Editing a nanobody against an HTH cro/C1-type domain-containing protein

The target, an HTH cro/C1-type domain-containing protein: MKNRIKEFRKKFAISQDYLAKKCDVSRQTINAIENDRYDPELKLAFKISKVFKKKVDDIFEYKAL

The starting nanobody, numbered sequentially along its chain like the target: QVQLQESGGGLVQAGGSLRLSCAASGTISSFFAMGWYRQAPGKEREFVATIYSGGGTNYADSVKGRFTISRDNAKNTVYLQMNSLKPEDTAVYYCAVDSDDGPYYDDDTAYWGQGTQVTVSS

Here is the predicted structure of the unmutated complex.
């Protein structure tokens, strides 16, 4: 799933480790999602969005068939 | 337990400036983010600005270029410099602190101040 996590992390000076702590997941999970190798569950997508004070749609893109 | 005290609100003419302050005290050892929200009568509370522990800042689109958030770590205090104020900026402004103590839960874990009224007259 295409996302802007790396863009916002760098903009706000937030590490992957810190984002992982706030989302209650491993740093590896954040890294995998950020690099489009793993799709987050809906609840996790909202937690990530809450850290950046953005809507889910501002960060994640999913195109339905 | 964290206590937050906002100050600096008041009545100002459109185009004017105000500086809000929020001092944090209590038993919190560090902050992940400190920031401001506002609520106008009959509206939902909305995000205004946040400064993260790493120094990065985040602003709502409606205030970008007009508001500046900053902090004084020695005083555990966050400031909101509000310039070019408009009547639509009229609201109660709330300080919020998100502690470094753990992950978000379903409930809001931020500490909130009591709010300070900002009124911008035309």
């Amino acid at each position: 799933m295409k996302n802007r996590i790396k863009e916002f992390r760098k903009k706000f000076a937030i590490s992957q480790d810190y984002l992982a702590k706030k989302c209650d997941v491993s740093r590896q999970t954040i890294n995998a999602i950020e690099n489009d190798r793993y799709d987050p569950e809906l609840k996790l997508a909202f937690k990530i969005s809450k850290v950046f004070k953005k809507k889910v749609d501002d960060i994640f893109e999913y195109k339905a068939l | 337990q964290v206590q937050l005290q906002e100050s600096g609100g008041g009545l100002v003419q459109a185009g004017g400036s105000l500086r809000l302050s929020c001092a944090a005290s209590g038993t919190i050892s560090s902050f992940f983010a400190m920031g401001w929200y506002r609520q106008a009568p009959g509206k939902e509370r909305e995000f205004v600005a946040t400064i993260y522990s790493g120094g990065g800042t985040n602003y709502a689109d409606s205030v970008k270029g007009r508001f500046t958030i900053s902090r004084d770590n020695a005083k555990n205090t966050v400031y909101l410099q509000m310039n070019s104020l408009k009547p639509e900026d009229t609201a109660v402004y709330y300080c919020a602190v998100d502690s470094d103590d753990g992950p978000y839960y379903d409930d809001d874990t931020a500490y909130w101040g009591q709010g300070t009224q900002v009124t911008v007259s035309s």

All structures and binding changes here are computed predictions, not measurements.

Q: How should a design with N58H and D108E rank against the parent sequence, here the starting nanobody?

A: Below it in predicted binding. N58, in CDR2, rests against the target's F12 and hydrogen-bonds to the backbone of target F52, while D108 in CDR3 only grazes target K50. The edited binder has no reliable pose. Histidine's ring may not reproduce the amide's hydrogen bond, though the two edits cannot be separated.

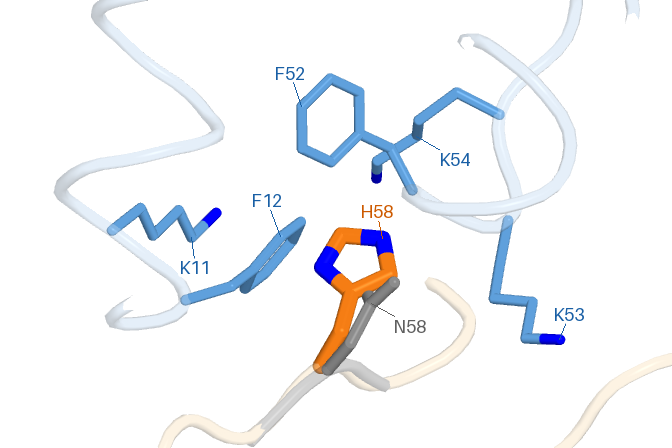
N58H near target F12, F52 and K53, with old side chains in gray, new ones in orange and target residues in blue. Here and below, any dashes link polar atoms that lie close in one sampled model; only those that persist from model to model count as bonds in the text.

Q: In which direction do F32Q, Y52D and P103D push binding?

A: Downward, by prediction. F32 in CDR1 lies against the target's Y18, K22 and V51. Y52 in CDR2 meets target F12 and I14 and hydrogen-bonds to the V51 backbone, and P103 in CDR3 touches target K22 and D24. The new contacts are uncertain, but the edits plausibly strip aromatic cover from a hydrophobic patch and put an acid beside another acid.

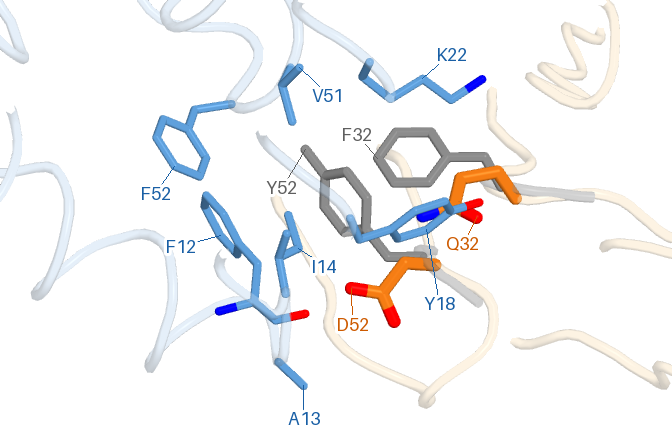
Y52D and F32Q near target F12, I14, Y18 and V51.

Q: Does a design with G54I bind more tightly than the parent sequence?

A: No, it is predicted to bind less tightly. G54 in CDR2 just brushes the target's A13, and the isoleucine version cannot be placed with confidence. A branched side chain adds bulk and restricts the backbone, which may be awkward in this sequence, but the contacts do not settle the cause.

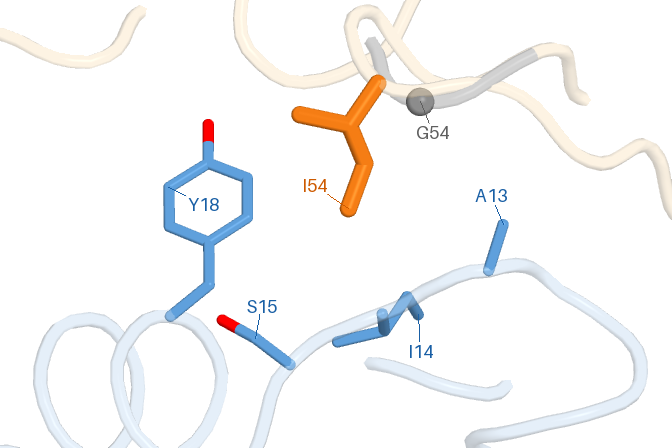
G54I near target A13, I14 and Y18.

Q: If we introduce F32L and Y104F, should we expect the binder to improve?

A: No, expect a decline. Leucine keeps position 32 hydrophobic but gives up the flat ring facing target Y18, K22 and V51. Y104 in CDR3 lies along target K22, K50 and V51, with a backbone-to-backbone hydrogen bond to K22, and phenylalanine removes only its hydroxyl. No dependable pose emerges, and either edit could be responsible.

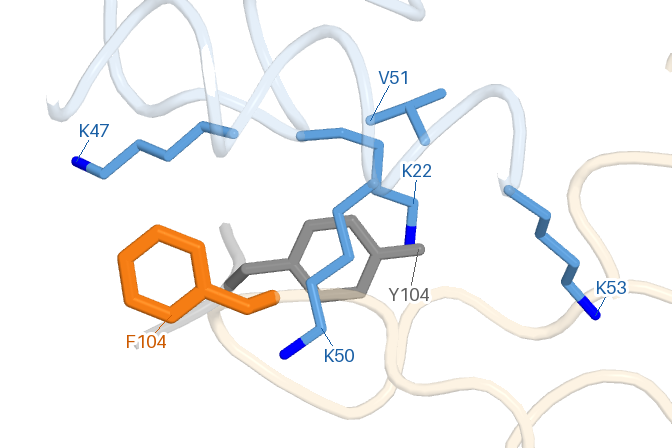
Y104F near target K22, K50 and V51.

Q: True or false: relative to the parent sequence, F31Y and D100W favor binding.

A: False; predicted binding is about the same. CDR1 position 31 goes from skimming target Y18 to having no lasting contact. In CDR3, D100 touches and hydrogen-bonds to target Y18, whereas W100 gives up that bond and spreads across Y18, K21 and K22. Meanwhile the binder's G102 and Y104 lose their backbone hydrogen bonds to K22, and P103 leaves target D24. Gains and losses may cancel, and the starting sequence remains the parent.

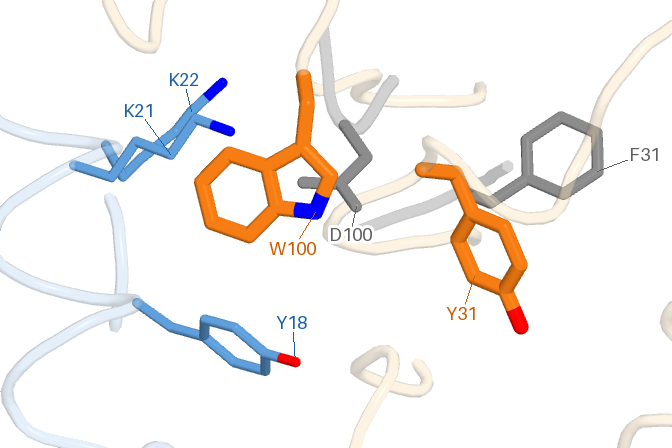
D100W and F31Y near target Y18, K21 and K22.

Q: Where should a design with G54I, D100W and Y105H rank against the parent sequence?

A: Far above it in predicted binding, so all three edits are carried forward. Where glycine only brushed target A13, I54 now nestles against target I14 and Y18. W100 again trades the aspartate's hydrogen bond for contact with target Y18, K21 and K22, a helical surface whose ring and lysine carbon chains suit a broad indole. CDR3 position 105 has no persistent contact before or after.

Elsewhere, the binder's Y52 reaches target Y18, S53 gains a backbone hydrogen bond to it, and T50 meets target K53. The binder's K64 is no longer near the like charge of target K54, while G102 and P103 lose their holds on target K22 and D24. G54I alone lowers predicted binding and D100W with F31Y leaves it level, so the two may cooperate around Y18, although Y105H could also contribute.

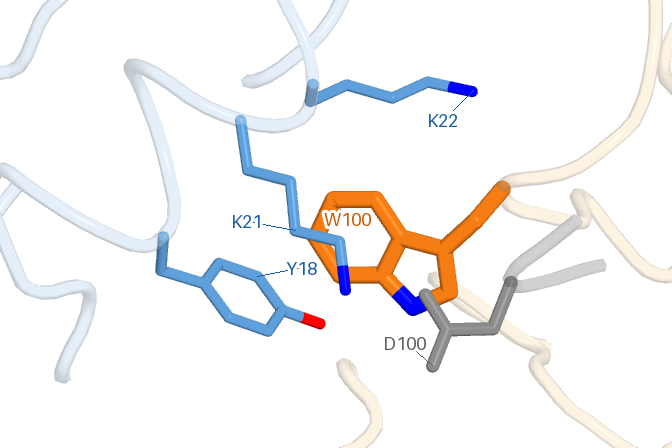
D100W beside target Y18, K21 and K22.

Q: Which way does N58L move binding?

A: Sharply downward, in the prediction. Leucine is close to asparagine in size and could still touch target F12, but its side chain cannot hydrogen-bond to the backbone of target F52. The pose becomes uncertain. Together with the design containing N58H, this suggests that the site needs the amide's particular polar geometry.

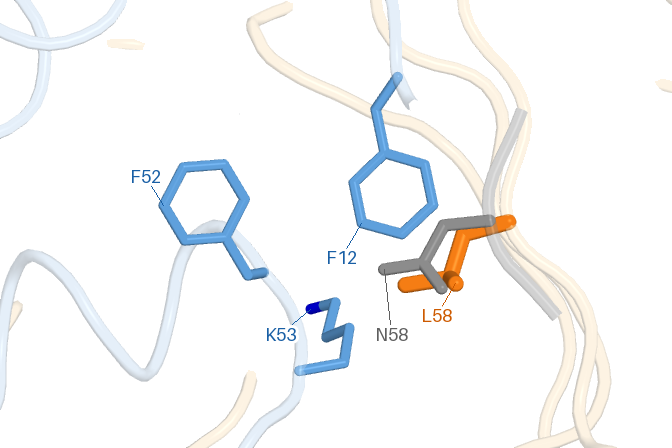
N58L near target F12, F52 and K53.

Q: Does a design with I54T and W100F hold the target more tightly than the parent sequence?

A: No, much less tightly, as modelled. T54 keeps contact with target Y18 and adds a hydrogen bond to the target's A13 backbone, but loses I14. The smaller F100 still meets target K21 and K22 but no longer Y18. The binder's F32 and S53 also lose backbone hydrogen bonds to Y18, and Y52 parts from it. The new polar bond seems poor compensation for loosening the cluster around that tyrosine.

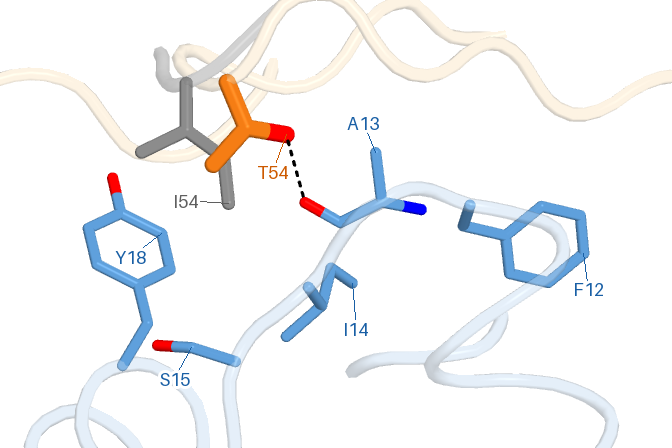
I54T near target A13, I14 and Y18.

Q: If we introduce T109Y, should we expect an improvement?

A: Yes, improvement is expected, and Y109 joins the parent sequence. T109 in CDR3 has no stable contact with the target, and tyrosine only just reaches target K53. So faint a touch hardly explains the gain; the ring might instead help shape the loop.

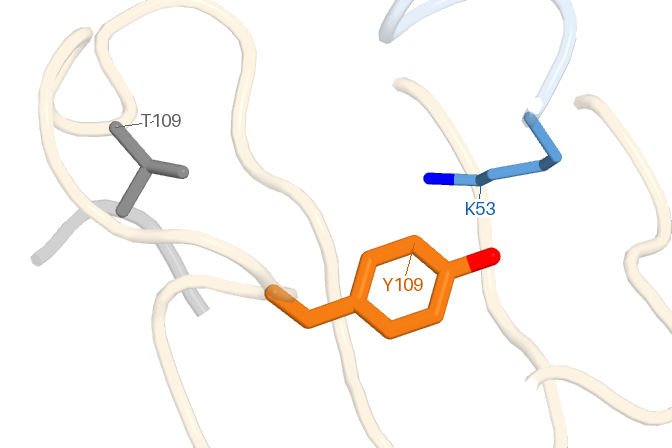
T109Y near target K53.

Q: True or false: F32W, T57I and W100D together favor binding.

A: False; they are predicted to disfavor it strongly. F32 fits against target Y18, K22 and V51, where tryptophan may be too large. T57 in CDR2 only skims target K11 and F12. Aspartate at 100 removes the indole covering target Y18, K21 and K22, and its attraction to lysine may not replace that surface. With no trustworthy pose, these remain guesses.

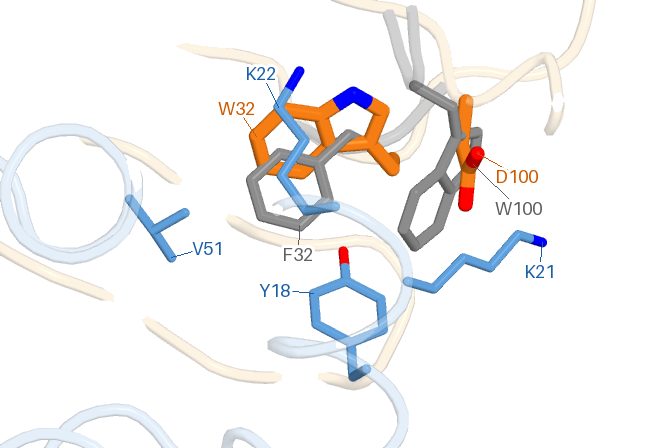
F32W and W100D near target Y18, K21, K22 and V51.

Q: How should a design with G56V rank against the parent sequence?

A: Far below it, by prediction. G56 in CDR2 makes only glancing contact with target F12 and A13, and the valine version has no well-defined placement. There may be no room for a side chain, or the turn may need backbone angles that glycine adopts easily. Light contact does not mean a position is free to change.

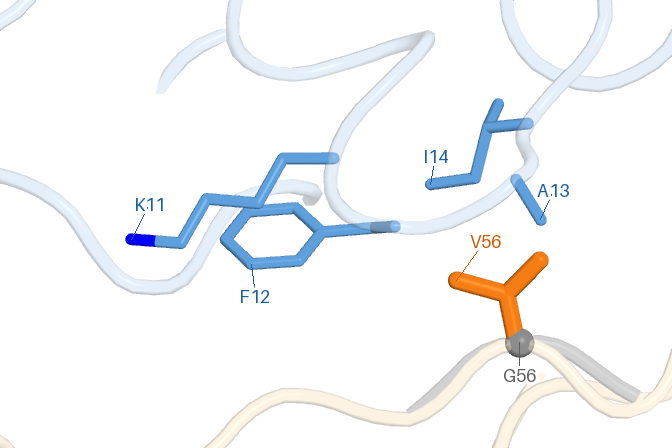
G56V near target F12 and A13.

Q: In which direction do F32Y and Y52F push binding?

A: Strongly downward, as computed. One edit adds a hydroxyl to the ring facing target Y18, K22 and V51. The other removes one from the ring lying among target F12, I14, Y18 and V51, presumably forfeiting its hydrogen bond to the V51 backbone. The pose is unresolved, and either the added or the missing hydroxyl could account for the drop.

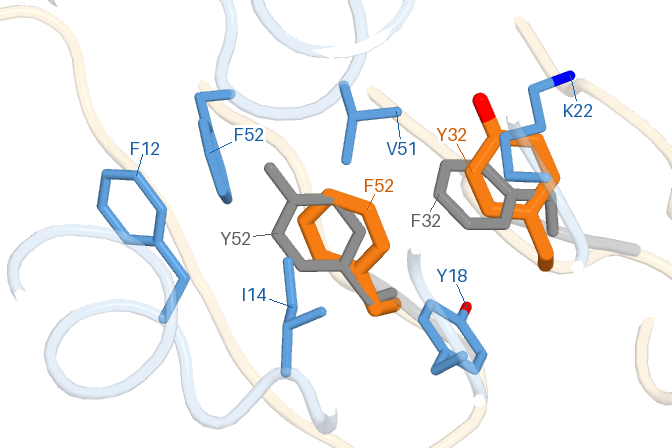
Y52F and F32Y near target F12, I14, Y18 and V51.

Q: Does a design with F32Q, I54A and W100D bind more tightly than the parent sequence?

A: No, it is predicted to bind far less tightly. All three parent residues press against target Y18, with F32 also reaching K22 and V51, and W100 reaching K21 and K22. Their replacements yield no convincing arrangement, probably because smaller or more polar side chains leave this face of the helix poorly covered.

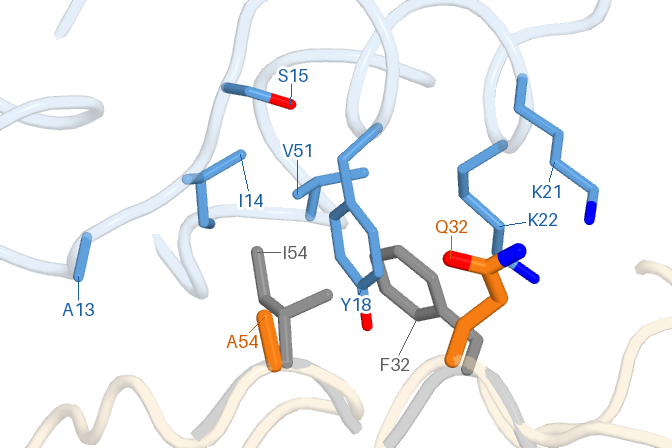
F32Q and I54A near target I14, Y18, K22 and V51.

Q: If we introduce S53L, I54G and Y104Q, should we expect the binder to improve?

A: No, expect a steep decline. S53 in CDR2 hydrogen-bonds to target Y18 through both backbone and side chain, and leucine lacks the hydroxyl. Glycine removes the side chain that I54 sets against Y18, and glutamine replaces the Y104 ring, which in this parent leans on target K47. The new contacts cannot be read reliably, but a weaker grip on Y18 is a plausible cause.

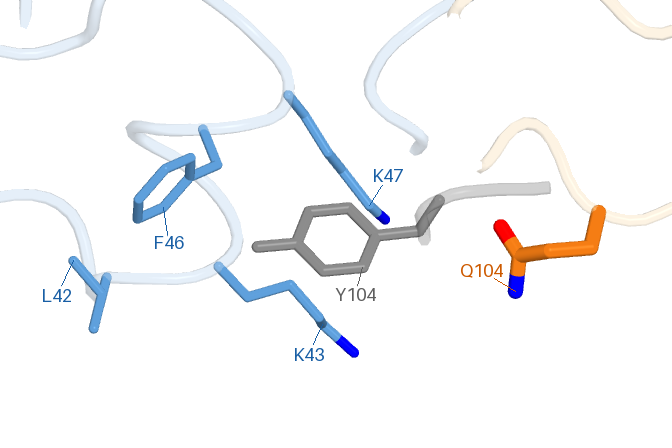
Y104Q near target K43, F46 and K47.

Q: True or false: relative to the parent sequence, T50W, W100I and Y104D favor binding.

A: False; predicted binding falls a long way. T50 in CDR2 sits against target K53, where tryptophan could crowd the interface. Isoleucine offers less surface than W100 to target Y18, K21 and K22, and aspartate swaps the ring at target K47 for a charge. The pose is too doubtful to tell which matters most.

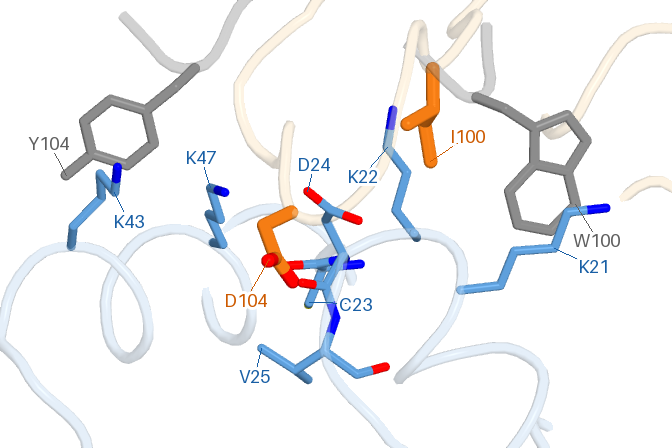
W100I and Y104D near target K21, K22 and K47.

Q: Where should a design with F31Y and D98E rank against the parent sequence?

A: Above it in predicted binding, and both edits are kept. Position 31 has no lasting target contact with either ring. In CDR3, D98 forms a salt bridge with target K22, whereas E98, one carbon longer, pairs with target K53. The changed pairing is the more visible explanation, though neither edit is tried alone.

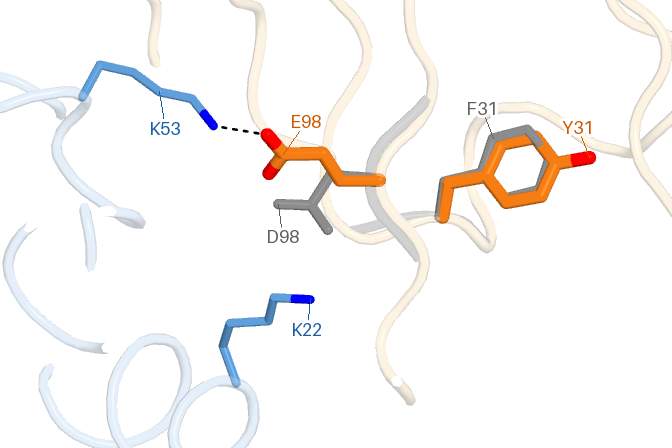
D98E and F31Y with target K22 and K53.

This design is the best overall. It carries F31Y, G54I, D98E, D100W, Y105H and T109Y, has a confidently modelled interface, and is predicted to bind far better than the start.

Its sequence: QVQLQESGGGLVQAGGSLRLSCAASGTISSYFAMGWYRQAPGKEREFVATIYSIGGTNYADSVKGRFTISRDNAKNTVYLQMNSLKPEDTAVYYCAVESWDGPYHDDDYAYWGQGTQVTVSS

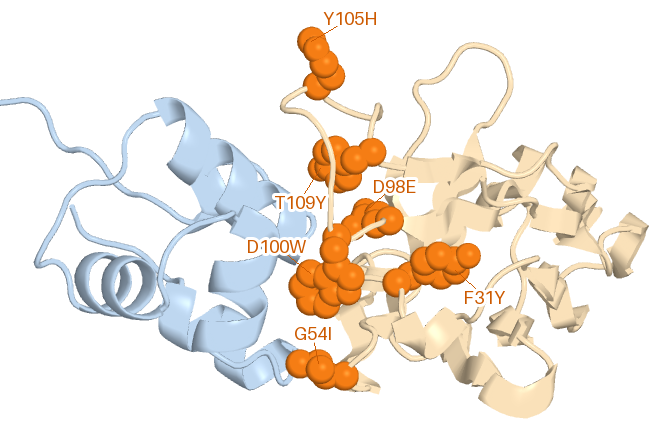
The whole final complex, with the target in pale blue, the binder in pale orange and side chains that differ from the start as orange spheres.

For this target, the predictions favor a binder that surrounds Y18 and covers the neighboring hydrophobic surface and lysine chains. On the binder, that means phenylalanine at 32, tyrosine at 52, and isoleucine at 54 together with tryptophan at 100. Specific hydrogen bonds accompany this packing: S53 to target Y18, Y52 to the target's V51 backbone, N58 to the target's F52 backbone, and the S99 backbone to target K22. Target K53 is met by the binder's F47 and T50 and by a salt bridge from E98. Tyrosine at 109 is also favored, for unclear reasons.

The predictions argue against leucine at 58, valine at 56, and isoleucine at 54 without its companion edits. Designs that alter F32, Y52 or Y104, or shrink W100, also rank lower, although those edits always come in combinations, so the individual cost of each is unknown.